A nanobody against the aldehyde dehydrogenase PaaZ

A phenylalanine in a surface loop marked this site on PaaZ, an aldehyde dehydrogenase from Actinomycetes. Its ring lay beside a second, largely hydrophobic loop, with a group of aspartates nearby. All structures and outcomes described here were computed, and none has been tested by experiment.

The target sequence was: MTEKSVREFAELTWDRHPLHLDPAYAAQTRFGGQIAHGALMLSLLLGLVKLDPRYVQCFYGLDDLKFRVPTYFGDIVRASSEVTEVRPRPDGQTAVVTCRGELKNQDDTTVLTGLFSFLVGGESTPASQAN

The starting nanobody, numbered sequentially along its chain like the target, was: QVQLVESGGALVQPGGSLRLSCAASGFTSSDYTVRWYRQAPGKEREWVAGINSKTGKISYEDSVKGRFTISRDDARNTVYLQMNSLKPEDTAVYYCAAIIYDDDEPMGARRYWGQGTQVTVSS

The two are predicted to dock like this:
Amino acid sequence: MTEKSVREFAELTWDRHPLHLDPAYAAQTRFGGQIAHGALMLSLLLGLVKLDPRYVQCFYGLDDLKFRVPTYFGDIVRASSEVTEVRPRPDGQTAVVTCRGELKNQDDTTVLTGLFSFLVGGESTPASQAN
Amino acid sequence: QVQLVESGGALVQPGGSLRLSCAASGFTSSDYTVRWYRQAPGKEREWVAGINSKTGKISYEDSVKGRFTISRDDARNTVYLQMNSLKPEDTAVYYCAAIIYDDDEPMGARRYWGQGTQVTVSS
């Protein structure tokens, strides 16, 4: 996690809270320094688990999201996930898959956990033969 | 009061060795991580190595793997960074930091810094 990434995320999302962007302000907080946006860490988890475009249609839902520890500049994170539930949909072609997702830092400390749900399908619809 | 005091910074020739020390006191929990960071002039402070007190997990930034070794002496409450095969690009102020965890608080972690110790690698 870099200061550049945090500043770019702030520009993209308009979340310019001094906790992320102002070292003097952040040093006075309970964290003792600047931390990455929680939403940035969530987005990194989704990018790092590398959702398979052949099956995943979209990110559908999120439950029980907890931020366990802050992420400081210079921290390195890795993601893991485990499928915990598959609920077939009535169409017989799609399902909602729920995963327990986790982000850990370089010290093997859990940064965030949550239940991530995805709409998945078997295959893309083929192009019409009339084309 | 949490205090971290670094020592051992010096001027050394390329290829030389140094051992940095981080003496710790006033920790409120046995669940913490000690990290070494470094900051070269005009650059951002960067993580170098870490050791988790609870799990014993040790980790290194790629450019120092095989050259630097982090260790802990529980009896002295001191964490060391053994730096071997030093290069001019290792020149920086080295900072000890601790992240102390509190399971009873939401997002219960706080980072504390030492004062830094200067390491200079030049001929």

The binder's third complementarity-determining region, CDR3, covered that phenylalanine, F31, and the target loop from F67 to Y72. In CDR1, the binder's R35 formed salt bridges with target D75 and D107, while W47 in the framework rested on target I76 and Q106. This nanobody was the initial working design.

Trial 1 made G108L+R111K in CDR3. G108 had grazed target R68, while R111 lay against target Y72 and hydrogen-bonded through its backbone to F31 and Y72. With these mutations, predicted affinity decreased, and the pair was dropped. No reliable bound arrangement emerged, so neither mutation could be singled out.

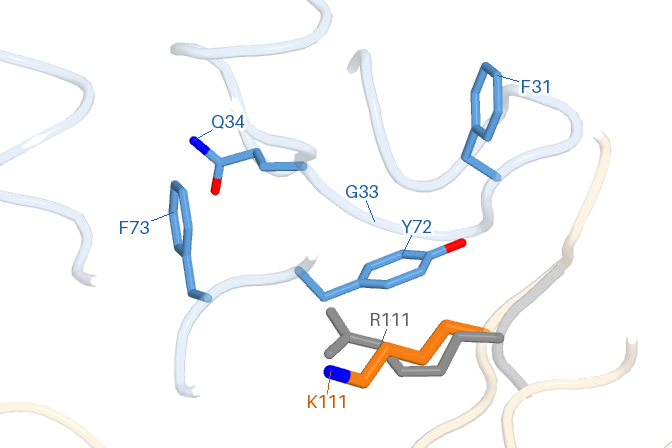
R111K near target F31, Y72 and F73, with the old side chain gray, the new one orange and target residues blue. Each close-up shows one of several predicted models, with close polar atoms joined by dashes; the text counts only contacts that most of the models share.

Trial 2 made K57N+M107L. K57 in CDR2 had touched target D108, and M107 in CDR3 had nestled among target F31, F67, V69 and P70. The modelled complex was about as tight as before, and the working design stood. N57 made little contact, while L107 kept most of the hydrophobic contacts and added backbone hydrogen bonds. Leucine seemed a fair substitute for methionine.

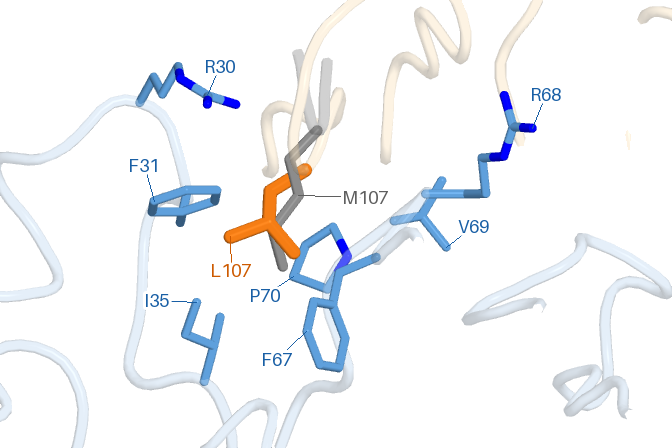
M107L among target F31, F67, V69 and P70.

Trial 3 made T33A in CDR1, where threonine had rested against target D107. Predicted affinity went up, and the mutation entered the working design. Alanine still touched D107, while binder Y37 gained contact with target G74 and a hydrogen bond to D75, and binder R35 reached target Q106. The smaller side chain probably let this face of the nanobody settle closer.

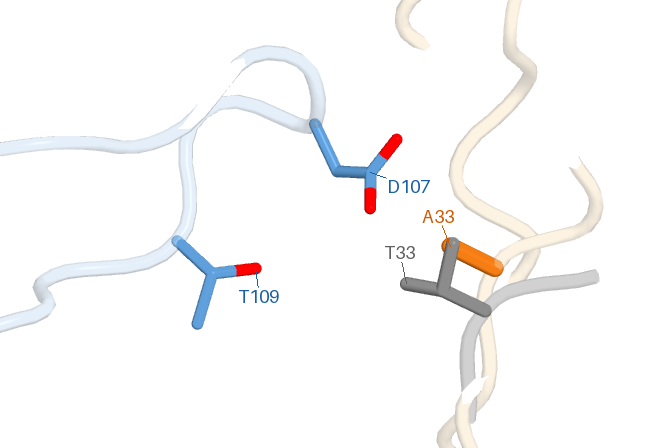
T33A beside target D107 and T109.

Trial 4 made M107L alone, at the methionine touching target F31, F67, V69 and P70. For predicted binding it was inconsequential, and it was not kept. Leucine met the same residues, suggesting that this patch accepted either nonpolar side chain of similar size. The salt bridge from binder E105 to target R30 disappeared without evident net cost.

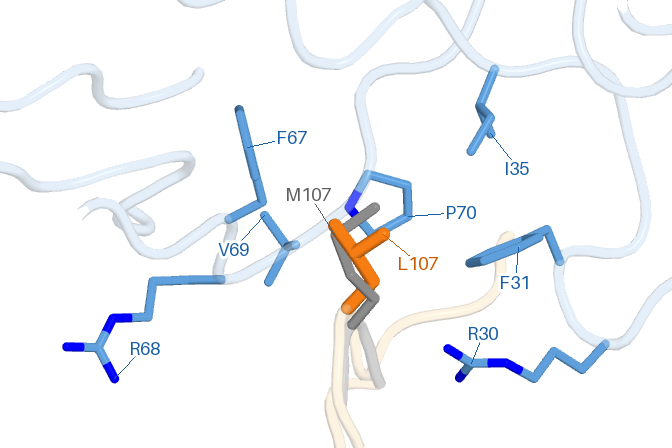
M107L with target F31, I35, F67, V69 and P70.

Trial 5 made G108N, at the CDR3 glycine that skimmed target R68. With asparagine there, affinity was expected to fall, so glycine stayed. N108 only brushed target R30 and R68, and binder Y37 lost contact with target G74. Glycine allows backbone angles that other residues find costly, and the loop may have needed that freedom.

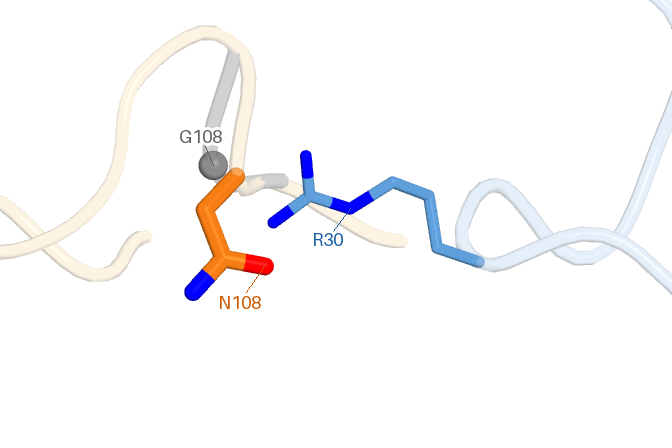
G108N beside target R30.

Trial 6 made G50R+Y101R. G50 in CDR2 had no lasting target contact, whereas Y101 in CDR3 lay on target V69 and T109 and hydrogen-bonded to the latter. The complex was predicted to be far looser, and both mutations were discarded. The binder could not be placed with confidence. Crowding at position 50 or loss of the aromatic ring at 101 could have been responsible.

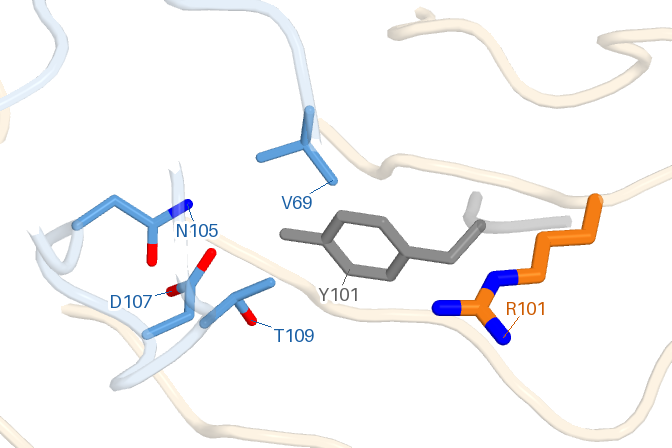
Y101R superimposed on the earlier design's pose, near target V69, N105, D107 and T109.

Trial 7 made D103Y+A109G in CDR3. D103 had no steady partner, while A109 touched target V69 and P70 and hydrogen-bonded through its backbone to Y72. Computed affinity stayed about level, and neither was retained. Y103 reached target V69 and T109, but G109 made only glancing contact. A gain from the ring may have offset loss of the methyl group, although both changes could simply have been neutral.

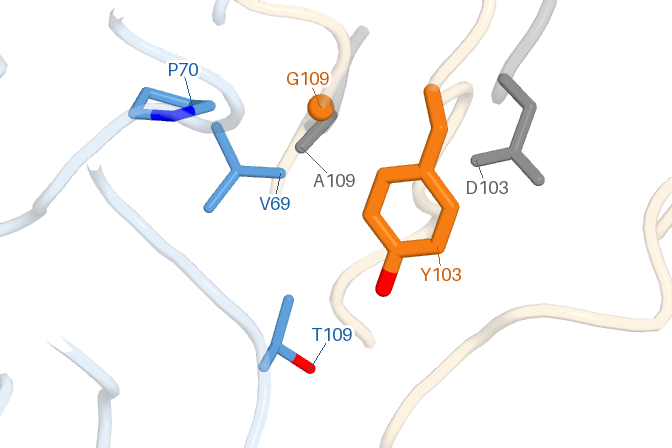
D103Y+A109G with target V69, P70 and T109.

Trial 8 made R111W. In the working design, this arginine lay on target Y72, hydrogen-bonded to Y72 and the F73 backbone, and formed a salt bridge with D75. The mutation was harmful to predicted binding and was set aside. Tryptophan leaned on target Y72 and F73 and made a backbone hydrogen bond with F31, but gave up arginine's polar contacts. Binder A109 also left target V69, so the bulky ring may have disturbed the neighbouring loop.

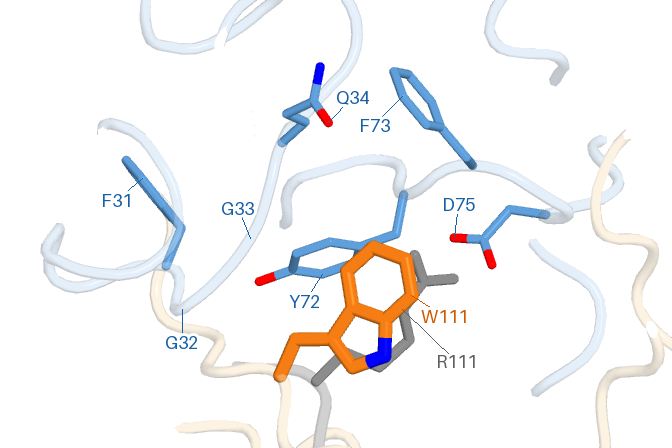
R111W near target F31, Y72, F73 and D75.

Trial 9 made G108A, returning to the glycine at the edge of target R68. With alanine in its place, modelled affinity decreased, and glycine again stayed. A108 scarcely met target R30 and R68, while binder I99 lost contact with target Y72. That even a methyl group was unfavorable strengthened the inference that the loop relied on glycine's backbone freedom.

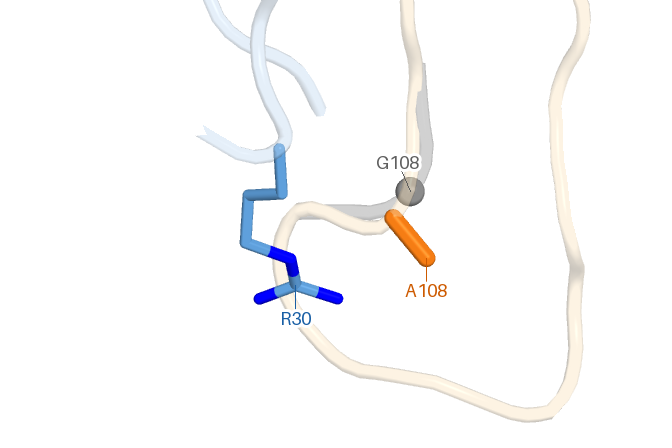
G108A beside target R30.

Trial 10 made R110T in CDR3, where arginine had stretched across target F31 and G32. The predicted complex was looser, and arginine was retained. Threonine hydrogen-bonded to the backbone of target R30 but no longer covered F31 and G32. Arginine's long hydrocarbon stem probably supplied a surface that the short, branched residue could not.

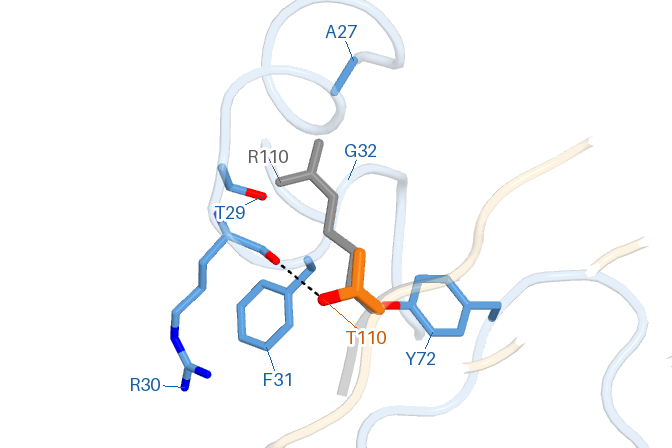
R110T near target T29, R30, F31 and G32.

Trial 11 made N52S in CDR2, where asparagine had hydrogen-bonded to the backbone of target D107. Predicted affinity was essentially flat, and the working design stood. Serine hardly reached D107, and hydrogen bonds from binder Y37 and S59 also vanished, while binder G108 gained a backbone bond with target R68. Asparagine's bond appeared dispensable.

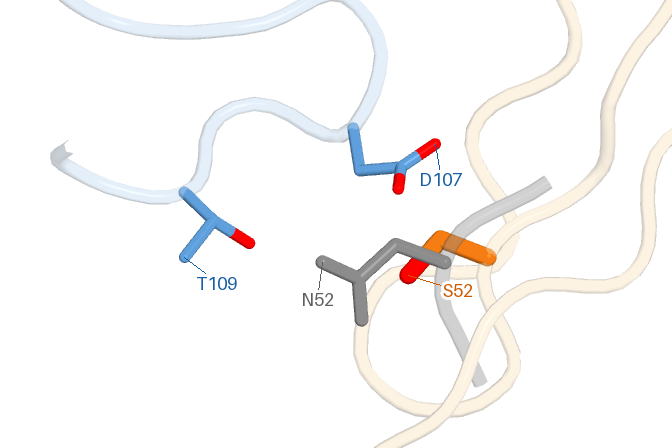
N52S beside target D107 and T109.

Trial 12 made A109D, at the alanine resting on target V69 and P70. It harmed computed binding and was rejected. Aspartate touched the same pair but lacked alanine's backbone hydrogen bond to target Y72, and binder A33, N52 and K57 lost contacts around target D107 and D108. Holding a carboxylate against nonpolar side chains probably cost it water without providing a compensating partner.

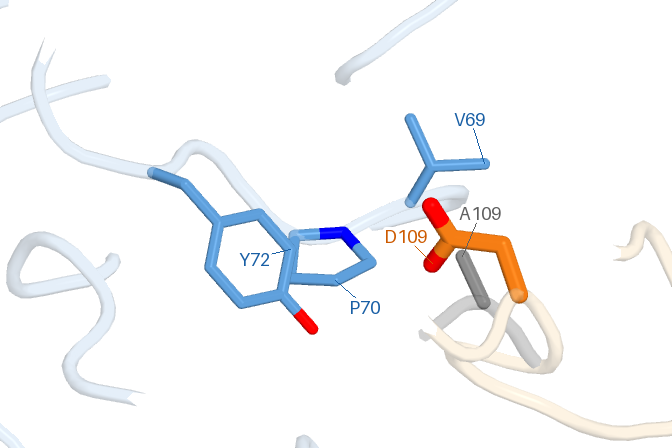
A109D against target V69, P70 and Y72.

Trial 13 made P106D+A109G in CDR3. The backbone of P106 had hydrogen-bonded to target R30, and A109 had sat on target V69 and P70. The complex bearing both was predicted to be looser, and neither was kept. D106 formed a salt bridge with target R68, but the bond to R30 and most of alanine's contact were gone. Since A109G had been tolerated alongside D103Y, either proline's rigidity mattered or that tyrosine had masked a cost of glycine.

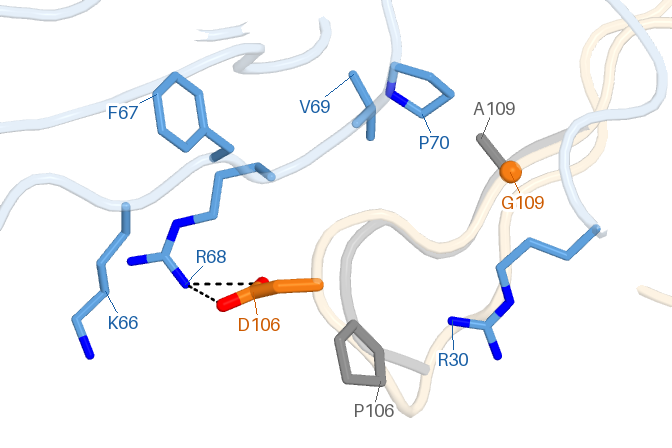
P106D+A109G near target R30, R68, V69 and P70.

Trial 14 made E105Q, at the CDR3 glutamate paired with target R30. It was inconsequential for predicted binding and was not adopted. Glutamine made only faint contact with R30. The salt bridge apparently contributed little, as often happens where water competes for surface charges, so its loss was unlikely to explain the earlier results for G108N, G108A and R110T.

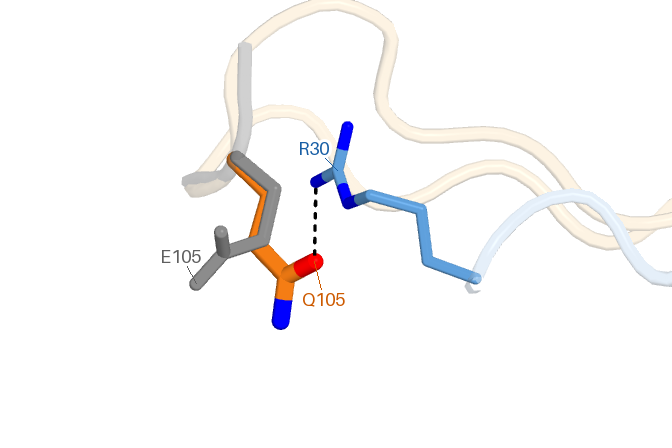
E105Q beside target R30.

Trial 15 made R110T+R111Y. R110 had covered target F31 and G32, and R111 had engaged target Y72, F73 and D75. With both replaced, expected affinity declined, and the arginines stayed. T110 merely grazed target R30, while Y111 lay on Y72 without arginine's polar contacts. R110T had been unfavorable alone, so tyrosine's own effect remained uncertain.

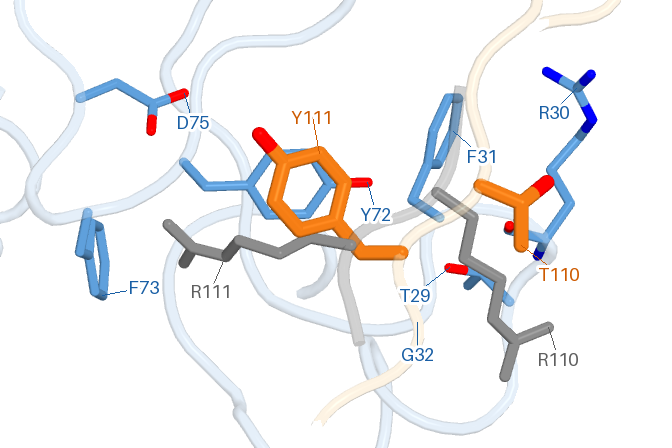
R110T+R111Y near target R30, F31, G32, Y72 and D75.

Trial 16 made N52L+M107Y. N52 had bonded to the backbone of target D107, and M107 had occupied the patch of target F31, F67, V69 and P70. The modelled complex was looser, and the pair was dropped. Leucine touched D107 without a hydrogen bond, while tyrosine lost V69 but gained a backbone bond with F67. The rigid ring may have fitted less well than methionine or leucine, though N52L could also have contributed.

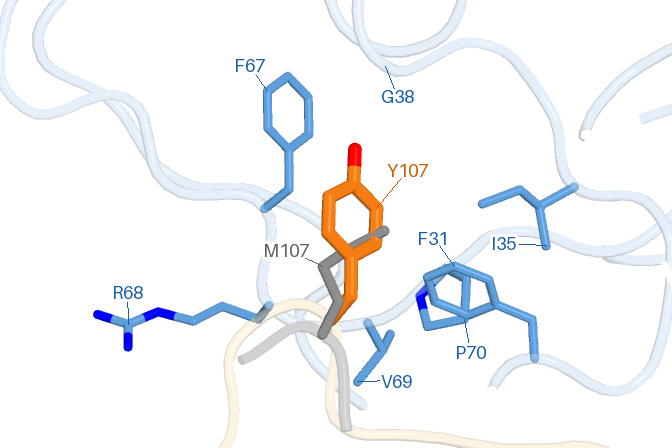
M107Y among target F31, I35, F67, V69 and P70.

Trial 17 made R35P+M107D. R35 had bridged target D75 and D107, and M107 had lain in the hydrophobic patch beside target F31. Predicted affinity fell sharply, and the working design was unchanged. No dependable complex was obtained, leaving only chemical inference. Proline removed a positive charge and could distort the binder's strand, while aspartate brought a charge to a nonpolar surface. Either might have sufficed.

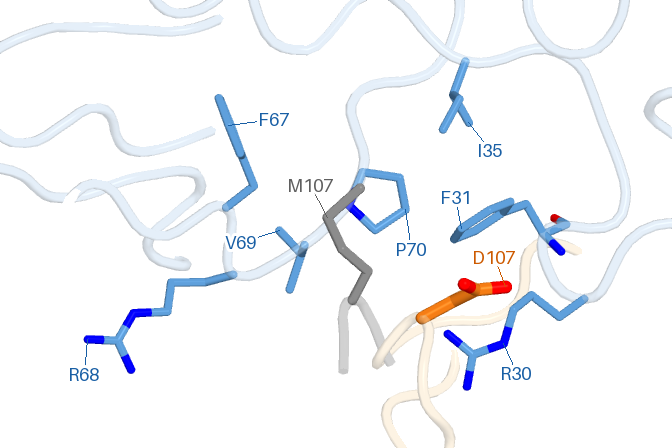
M107D superimposed on the earlier design's pose, among target F31, F67, V69 and P70.

Trial 18 made N52R+R111I. N52 had hydrogen-bonded to the backbone of target D107, and R111 had contacted target Y72, F73 and D75. The pair was strongly beneficial for predicted binding and entered the working design. R52 kept the bond to D107 and added another to target T109. I111 gave up the salt bridge but fitted against target G32 and Y72, its backbone hydrogen-bonding to F31 and Y72. Binder E44 and W47 also gained bonds to the target backbone. Longer polar reach at 52 and compact hydrophobic contact at 111 were both plausible causes, but neither mutation was tried alone.

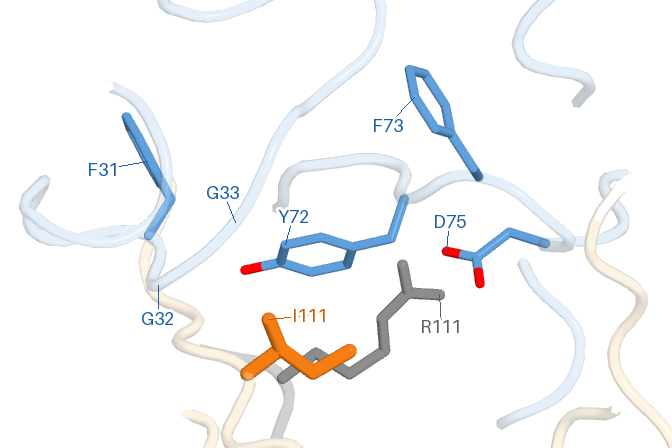
R111I near target F31, G32, Y72 and D75.

The best design overall carried T33A+N52R+R111I. Its interface was modelled with confidence, and its predicted binding was far better than that of the starting nanobody.

Its sequence was: QVQLVESGGALVQPGGSLRLSCAASGFTSSDYAVRWYRQAPGKEREWVAGIRSKTGKISYEDSVKGRFTISRDDARNTVYLQMNSLKPEDTAVYYCAAIIYDDDEPMGARIYWGQGTQVTVSS

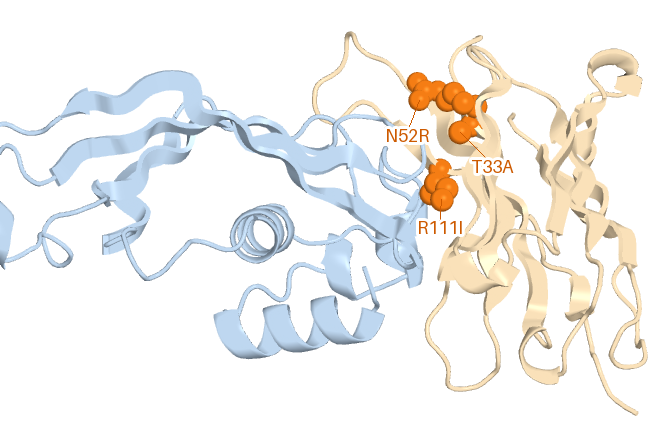
The whole final complex, with the target pale blue, the binder pale orange and side chains that differ from the start as orange spheres.

The predictions favored a binder whose CDR3 covered target F31 and the loop from F67 to Y72 with closely fitting nonpolar surface. That meant methionine or leucine at binder position 107, glycine at 108, alanine at 109 and a long side chain such as arginine at 110, with Y101 lying on target V69 and T109. Toward the target's aspartates, they favored a small residue at binder position 33 and retained the positive R35, supported by framework Y37 and W47. The largest predicted gain came jointly from arginine at 52 and isoleucine at 111, whereas the charge of binder E105 appeared optional.

The predictions disfavored every side chain tried at binder position 108, a negative charge at 109, threonine at 110 and tryptophan at 111. Less certainly, because the mutations came in pairs, they argued against tyrosine or aspartate at 107, aspartate at 106, proline at 35, and arginine at 50 or 101.